The target was a bacterial DUF2442 domain-containing protein, with this sequence: MPGTVISPVEVVQVSRFGIWLAVDTDEHFLDYKYFPWFRKAAIDEICEVEMLIPGHFFWPKLDIDLDIDCILNPGSYPLIST

The starting design was an 81-residue minibinder: MTAEELIQSETFRHIKRMLGRKYRAVWLEEMSDEEFFDWVKEQAGGALFNALQAKSEEELIQALSDIWNILDAELKRRAAQ

Backbone model:
């Protein structure tokens, strides 16, 4: 898997309803309803995302931490805020 | 790497913040980064040692993943009680 040598995570689209995050070969929609911090963030801040360890994402300019479980199950973690 | 370097690292700080947020663990969110390091030593001392002794980024990432998995499993277990 080439993910350890290249950036395995990328924001591929920012829309009025949420952002699209590509992780390896999958894409995930992060709806602003569940992840409201992104709604008012600058696009360059949203696009600066790091995968710290497999399945763990950090936006250094926004100080947002998410794991893949929260992205896949946003209703289960309703108090995710900075 | 030194304990201080680990304590200040993005990944180690992320683990603390994510665990606190994911499980609504106010007691964890209130820990200083140094207190969290001591708690990790109690819960996952072997993985913590491996992180401090890592010779490569791959070894460090694996040890940090092990720390997350151990702590996440423990907090998930407490939340189920």
């Amino acid at each position: 898997m080439p993910g350890t040598v290249i950036s395995p995570v990328e924001v591929v689209q920012v829309s009025r309803f949420g952002i699209w995050l590509a992780v390896d070969t999958d894409e995930h929609f992060l709806d602003y309803k569940y992840f409201p911090w992104f709604r008012k963030a600058a696009i360059d801040e949203i696009c600066e995302v790091e995968m710290l360890i497999p399945g763990h994402f950090f936006w250094p300019k926004l100080d947002i931490d998410l794991d893949i479980d929260c992205i896949l199950n946003p209703g289960s973690y309703p108090l995710i805020s900075t | 790497m030194t304990a201080e370097e680990l304590i200040q690292s993005e990944t180690f700080r992320h683990i603390k913040r994510m665990l606190g947020r994911k499980y609504r663990a106010v007691w964890l969110e209130e820990m200083s980064d140094e207190e969290f390091f001591d708690w990790v030593k109690e819960q996952a001392g072997g993985a913590l040692f491996n992180a401090l002794q890592a010779k490569s980024e791959e070894e460090l990432i694996q040890a940090l993943s092990d720390i997350w998995n151990i702590l996440d499993a423990e907090l998930k277990r407490r939340a189920a009680q």

The site lay along target strands carrying Leu52, Ile53, His56, Phe58 and the acidic Asp63, Asp65 and Asp67, and extended past Asp69 to a loop around Tyr77 and Leu79. The binder met it mainly with its second helix, which included His14, Arg17, Met18, Arg21 and Lys22, and with Ile61 and Trp68 from its sixth. All structures and outcomes here were computed, and none was checked by experiment. Each step was compared with the working design, the best one up to that point.

## Step 1: Glu10Tyr and Lys22Gln

In the binder's second helix, Glu10 lay against target Phe58 near the like-charged Glu50, while Lys22 formed salt bridges with target Asp67 and Asp69 and touched Tyr77. Replacing them with tyrosine and glutamine was strongly disfavored by the calculation. No reliable bound arrangement emerged. Losing lysine's charge was a plausible cause, but this step could not separate the two substitutions.

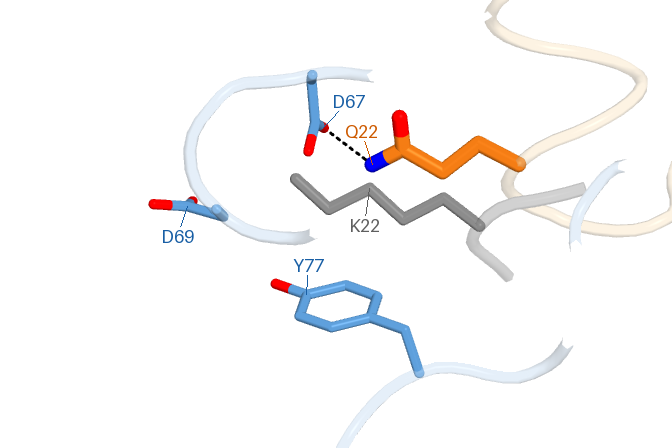
Lys22Gln beside target Asp67, Asp69 and Tyr77, with the old side chain in gray, the new one in orange and target residues in blue. Only one of the repeated predictions is pictured each time, with dashes for its possible hydrogen bonds; only those that persist from model to model count as bonds in the text.

## Step 2: Glu10Asp and Ile61Lys

Binder Glu10, on target Phe58, was shortened to aspartate, and Ile61, on target Ile53, became lysine. The pair ranked worse and was dropped. Asp10 made no consistent contact, while Lys61 still reached Ile53. Lost packing at one position or a charge beside a hydrophobic residue at the other could have been responsible.

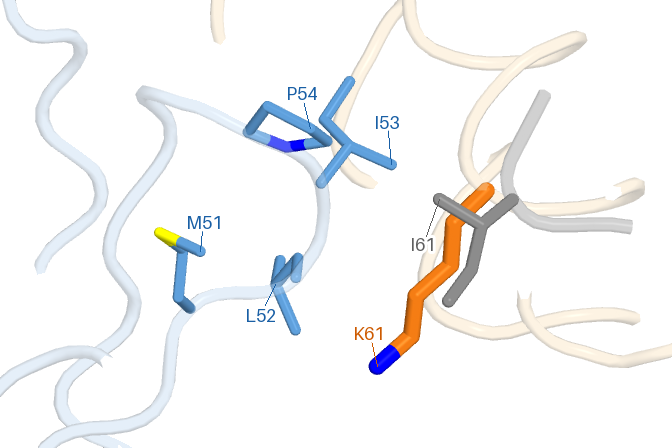
Ile61Lys near target Leu52, Ile53 and Pro54.

## Step 3: Leu64Met

Leu64, in the binder's sixth helix, only grazed target Ile53. With methionine there, the design was expected to be a much stronger binder, and it became the working design. Met64 also just brushed Ile53, although binder Lys22 gained packing against target Asp67. These small changes did not explain so large a gain.

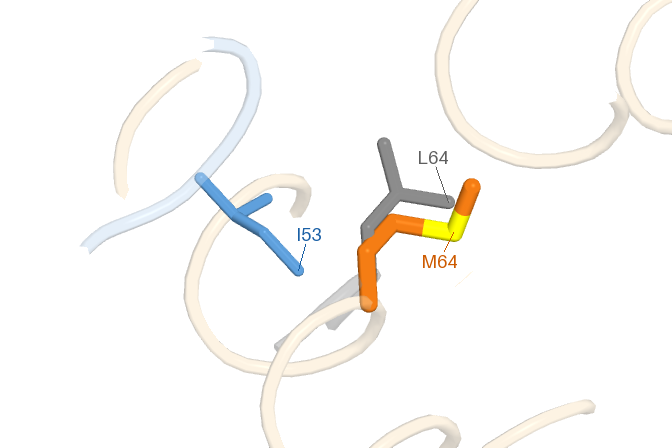
Leu64Met next to target Ile53.

## Step 4: Arg24Asn

Arg24, in the loop after the binder's second helix, hydrogen-bonded to the backbone of target Pro78. Asparagine in its place was expected to enhance affinity and was carried forward. Asn24 rested against target Pro78 and Ile80, while binder Arg21 gained contact with Ile80 and backbone-to-backbone hydrogen bonds with target Leu79 and Ile80. The shorter side chain probably let the target's loop settle closer.

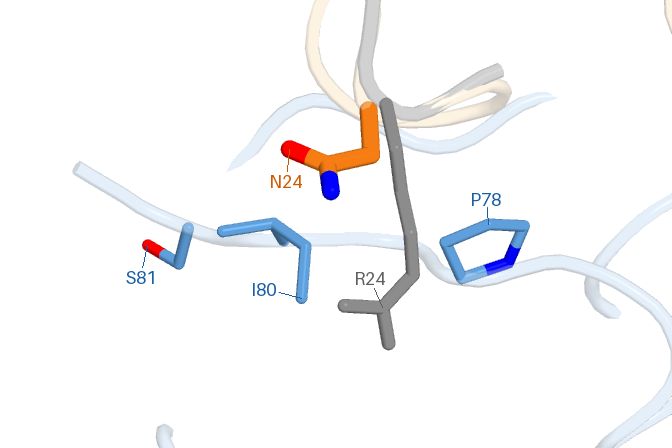
Arg24Asn with target Pro78, Ile80 and Ser81.

## Step 5: Ser65Leu

Binder Ser65 sat in the sixth helix at the fringe of target Ile53 and Pro54. Leucine ranked about the same, so serine stayed. Leu65 made fuller contact with both residues, and binder Thr11 and Met64 also closed on Ile53. Extra hydrophobic contact at this edge apparently added little.

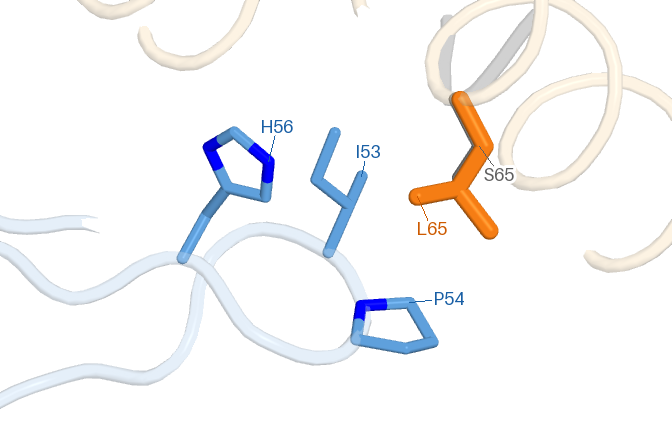
Ser65Leu near target Ile53, Pro54 and His56.

## Step 6: Met18Glu

Met18, midway along the binder's second helix, lay across target Asp65, Leu66 and Asp67. The glutamate variant was expected to be a far weaker binder and was set aside. Glu18 hydrogen-bonded to target His56, but binder His14 lost its own bond to that residue, and the new carboxylate sat close to Asp67. Placing a negative charge against this acidic strand, where a nonpolar side chain had been, was the likely cost.

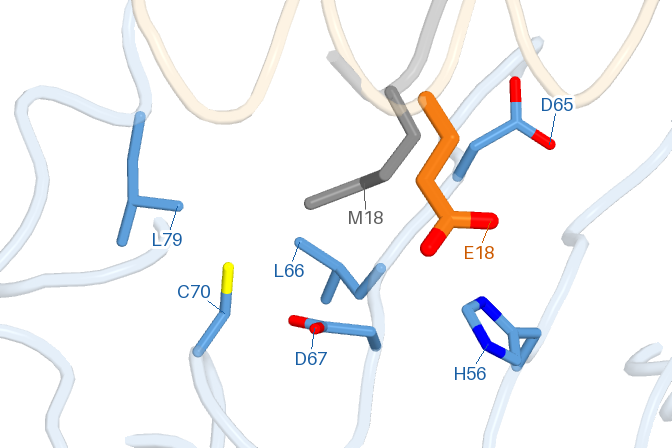
Met18Glu among target His56, Asp65, Leu66 and Asp67.

## Step 7: Glu10Tyr and Lys22Met

Binder Glu10 now touched target Leu52 and Phe58. Lys22 bridged target Asp67 and Asp69, lay along Asp67, Cys70 and Tyr77, and shared a backbone hydrogen bond with Leu79. Substituting tyrosine and methionine ranked far worse, and neither was kept. The calculation again failed to place the binder with confidence. As in step 1, the tyrosine came together with a loss of charge at position 22, leaving the cause open.

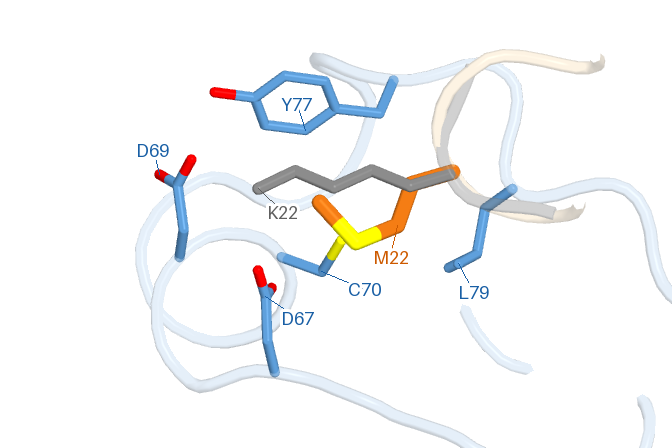
Lys22Met laid onto the working design's pose, near target Asp67, Asp69, Cys70 and Tyr77.

## Step 8: His14Lys and Arg17Asn

Binder His14 touched target Leu52 and hydrogen-bonded to His56 and Asp65. A turn further along, Arg17 lay on target Phe58 and paired with Asp63 and Asp65. Changing them to lysine and asparagine was expected to reduce affinity sharply, and the working design stood. Lys14 contacted Leu52 and Phe58 without the hydrogen bonds, Asn17 found no lasting partner, and binder Met18 left target Leu66 and Asp67. Dismantling the polar network around Asp65 probably mattered, though neither substitution could be singled out.

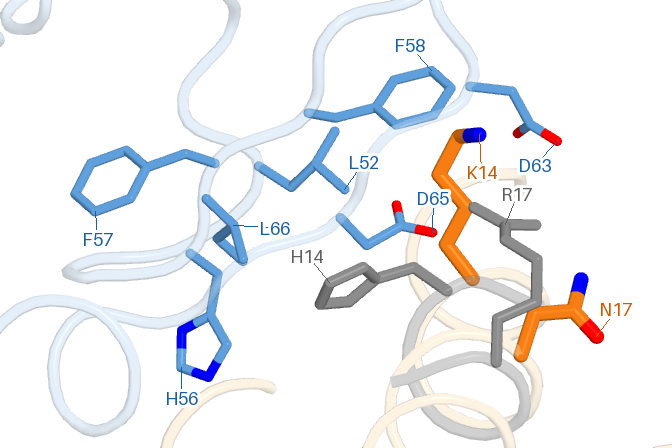
His14Lys and Arg17Asn facing target Leu52, His56, Phe58, Asp63 and Asp65.

## Step 9: Lys22Met

Binder Lys22, with its salt bridges to target Asp67 and Asp69, was changed to methionine on its own. The calculation heavily disfavored this, and lysine remained. Met22 preserved the packing on target Asp67, Cys70 and Tyr77, but lost both salt bridges and the backbone bond to Leu79. A chain of similar length was evidently not enough without the positive charge.

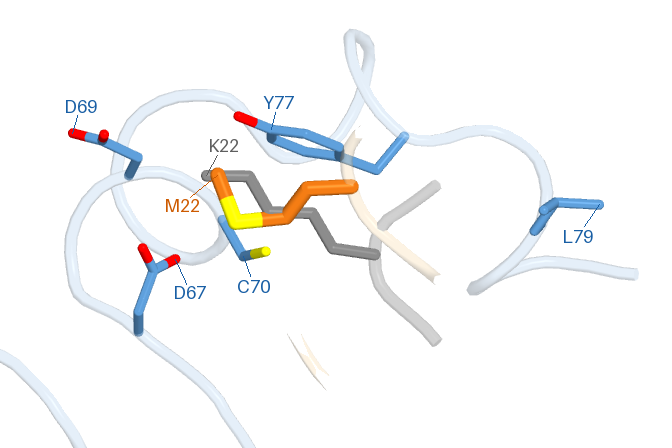
Lys22Met with target Asp67, Asp69, Cys70, Tyr77 and Leu79.

## Step 10: Arg17His

Histidine replaced binder Arg17, which had spanned target Phe58, Asp63 and Asp65. This ranked much worse and was discarded. His17 scarcely reached Asp65, and binder His14 shifted from target His56 to Phe58. Shorter and mostly neutral, histidine probably could not serve two aspartates as arginine's long, charged side chain had.

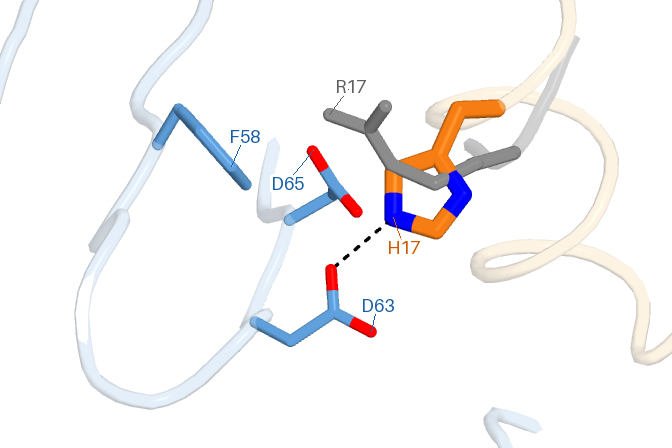
Arg17His opposite target Phe58, Asp63 and Asp65.

## Step 11: Arg21Lys

Binder Arg21 hydrogen-bonded to the backbone of target Asp63, touched Ile80, and made main-chain bonds with Leu79 and Ile80. Lysine left the predicted affinity essentially unchanged, and arginine was retained. Lys21 kept the main-chain bonds, touched Leu79 and formed a salt bridge with target Asp65, while binder Arg17 lost its bridge to Asp63. Either long, basic side chain seemed to suit the position.

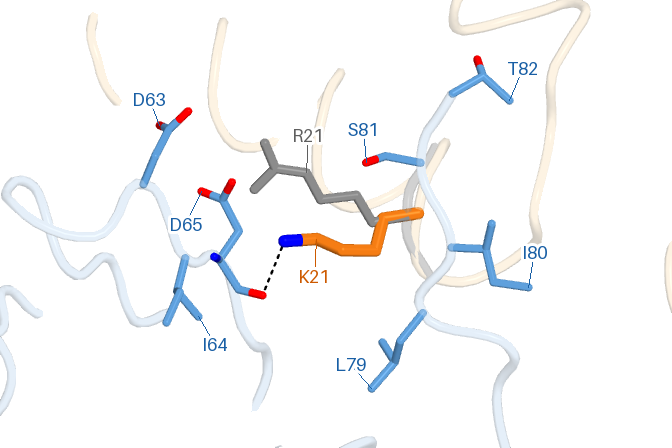
Arg21Lys near target Asp63, Asp65, Leu79 and Ile80.

## Step 12: Arg17Leu and Lys22Arg

Binder Arg17, paired with target Asp63 and Asp65, became leucine, and Lys22, paired with target Asp67 and Asp69, became arginine. The result was expected to be a much weaker binder and was not adopted. No trustworthy complex was predicted. Leucine could not form salt bridges, which fitted step 10, but the arginine might also have contributed.

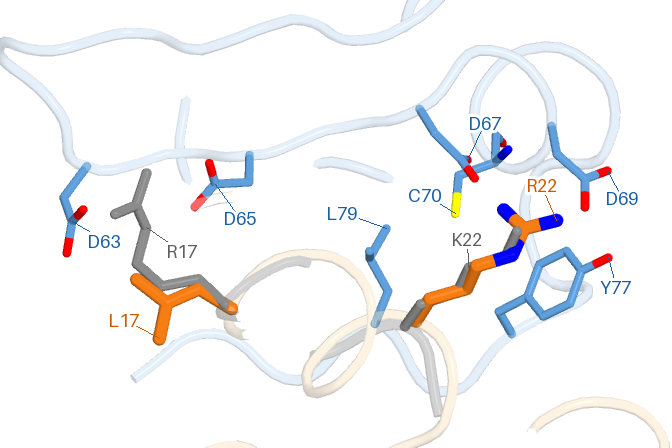
Arg17Leu and Lys22Arg laid onto the working design's pose, beside target Asp63, Asp65, Asp67 and Asp69.

## Step 13: Ile61Thr

Ile61, in the binder's sixth helix, covered target Ile53 and Pro54. Threonine there ranked far worse, so isoleucine stayed. Thr61 still touched both residues, and the only contact lost was the bridge from binder Arg17 to target Asp63, which had also vanished harmlessly in step 11. A smaller, more polar side chain may have suited this hydrophobic patch poorly, but the contacts did not account for the size of the drop.

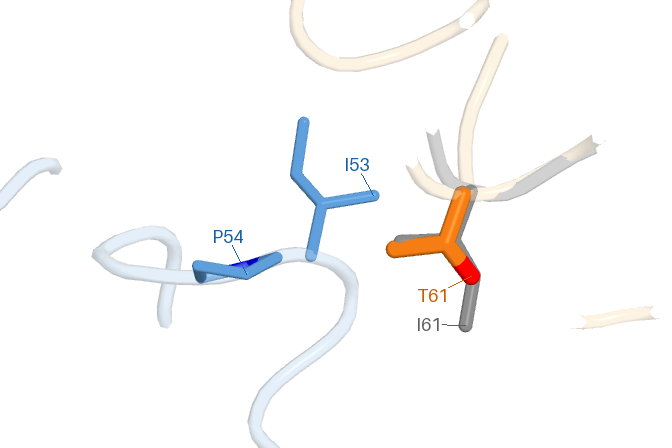
Ile61Thr against target Ile53 and Pro54.

## Step 14: Glu10Lys

Binder Glu10 lay on target Leu52 and Phe58, close to the negative charge of Glu50. Reversing its charge with lysine was neither favored nor disfavored, and glutamate was kept. Lys10 held the packing and gained a salt bridge with Glu50. However, binder Arg17 lost target Phe58 and Asp63, and binder Met18 lost target Asp67, which may have offset any benefit.

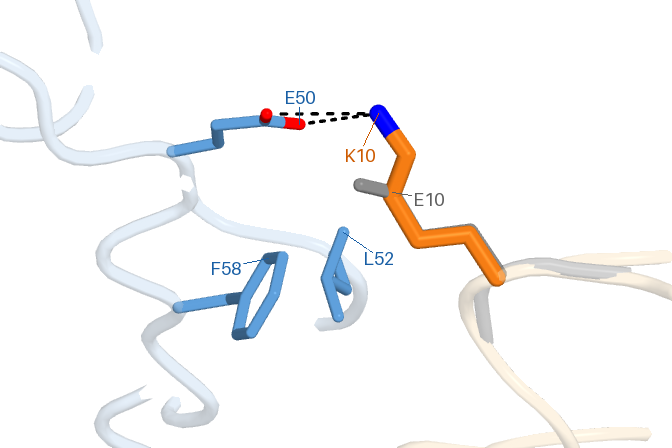
Glu10Lys with target Glu50, Leu52 and Phe58.

## Step 15: Lys22Arg

Arginine alone replaced binder Lys22, the residue lying along target Asp67, Cys70 and Tyr77 and bridging Asp67 and Asp69. It was expected to reduce affinity and was not taken up. Arg22 kept both salt bridges and the Tyr77 contact, but lost the packing on Asp67 and Cys70 and the backbone bond to target Leu79. The penalty was smaller than with methionine, suggesting that charge mattered most and that lysine's slimmer shape also counted.

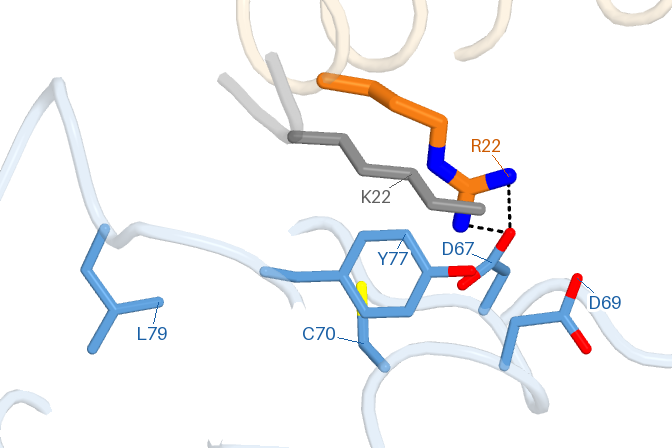
Lys22Arg among target Asp67, Asp69, Cys70, Tyr77 and Leu79.

## Step 16: Met18Leu and Met64Leu

Both binder methionines became leucine: Met18, which lay across target Asp65, Leu66 and Asp67, and Met64, which skimmed target Ile53. The calculation favored the pair, and it became the working design. Leu18 kept the same partners, while Leu64 and binder Thr11 now packed against Ile53. Leucine may have fitted more snugly, but neither substitution could take sole credit. Since position 64 had returned to its starting residue, the gain in step 3 did not reflect a general need for methionine.

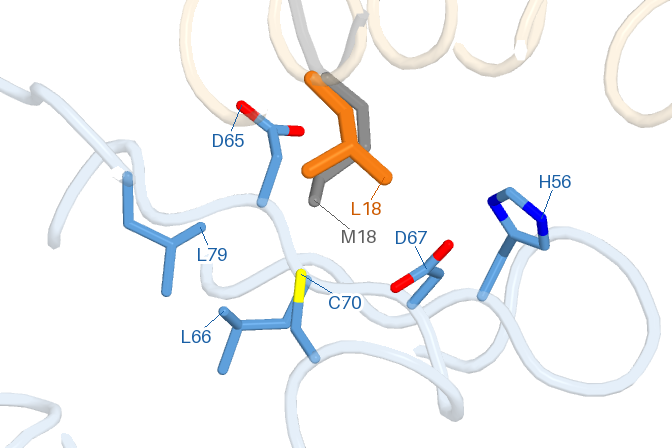
Met18Leu beside target His56, Asp65, Leu66 and Asp67.

## Step 17: Lys22Gln

Glutamine was tried alone at binder Lys22, which still paired with target Asp67 and Asp69 and lay against Cys70 and Tyr77. The variant ranked far worse and was rejected. It yielded no dependable binding pose, probably because a neutral amide could not replace the salt bridges. This substitution might therefore have sufficed to cause the outcome of step 1.

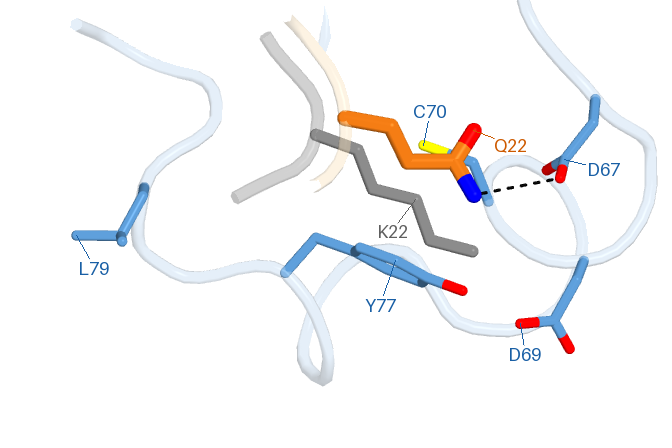
Lys22Gln near target Asp67, Asp69, Cys70 and Tyr77.

## The resulting design

The best design overall came from step 16, and its sequence was: MTAEELIQSETFRHIKRLLGRKYNAVWLEEMSDEEFFDWVKEQAGGALFNALQAKSEEELIQALSDIWNILDAELKRRAAQ

It differed from the start only by Met18Leu and Arg24Asn, yet ranked far better and had a confidently predicted interface.

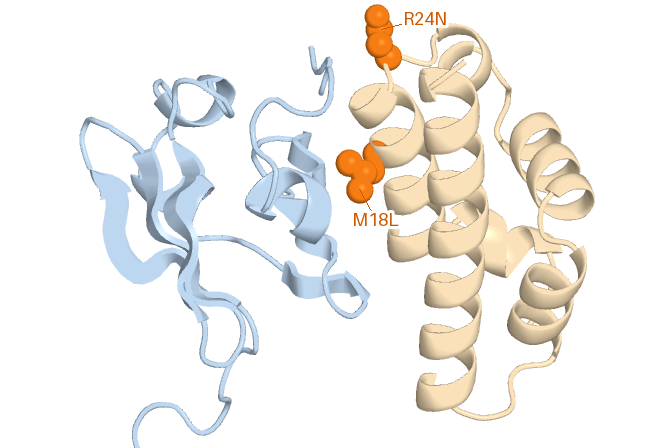
The final complex, with the target in pale blue, the binder in pale orange and the side chains that differed from the start as orange spheres.

## What the predictions favored

The predictions favored a helix presenting long, positive side chains to the target's row of aspartates. Binder Lys22 at target Asp67 and Asp69 was the clearest preference, with arginine a poorer fit and neutral replacements far poorer. Binder Arg17 suited target Asp63 and Asp65, while position 21 accepted arginine or lysine. Binder His14 hydrogen-bonded to target His56 and Asp65, but was never changed alone. Binder Trp68, on target His56 and Asp67, and Lys76, on target Asp69 and Tyr77, went untested.

Amid these charges, binder position 18 favored a nonpolar residue, leucine or methionine, over target Leu66. Isoleucine at binder position 61 suited target Ile53 and Pro54, and the compact Asn24 was preferred to arginine beside the target's Pro78 to Ile80 loop. An added salt bridge from binder position 10 or more packing from position 65 brought no predicted gain. The changes to avoid were removing the positive charge at 17 or 22, introducing an acid at 18, and putting a small, polar residue at 61.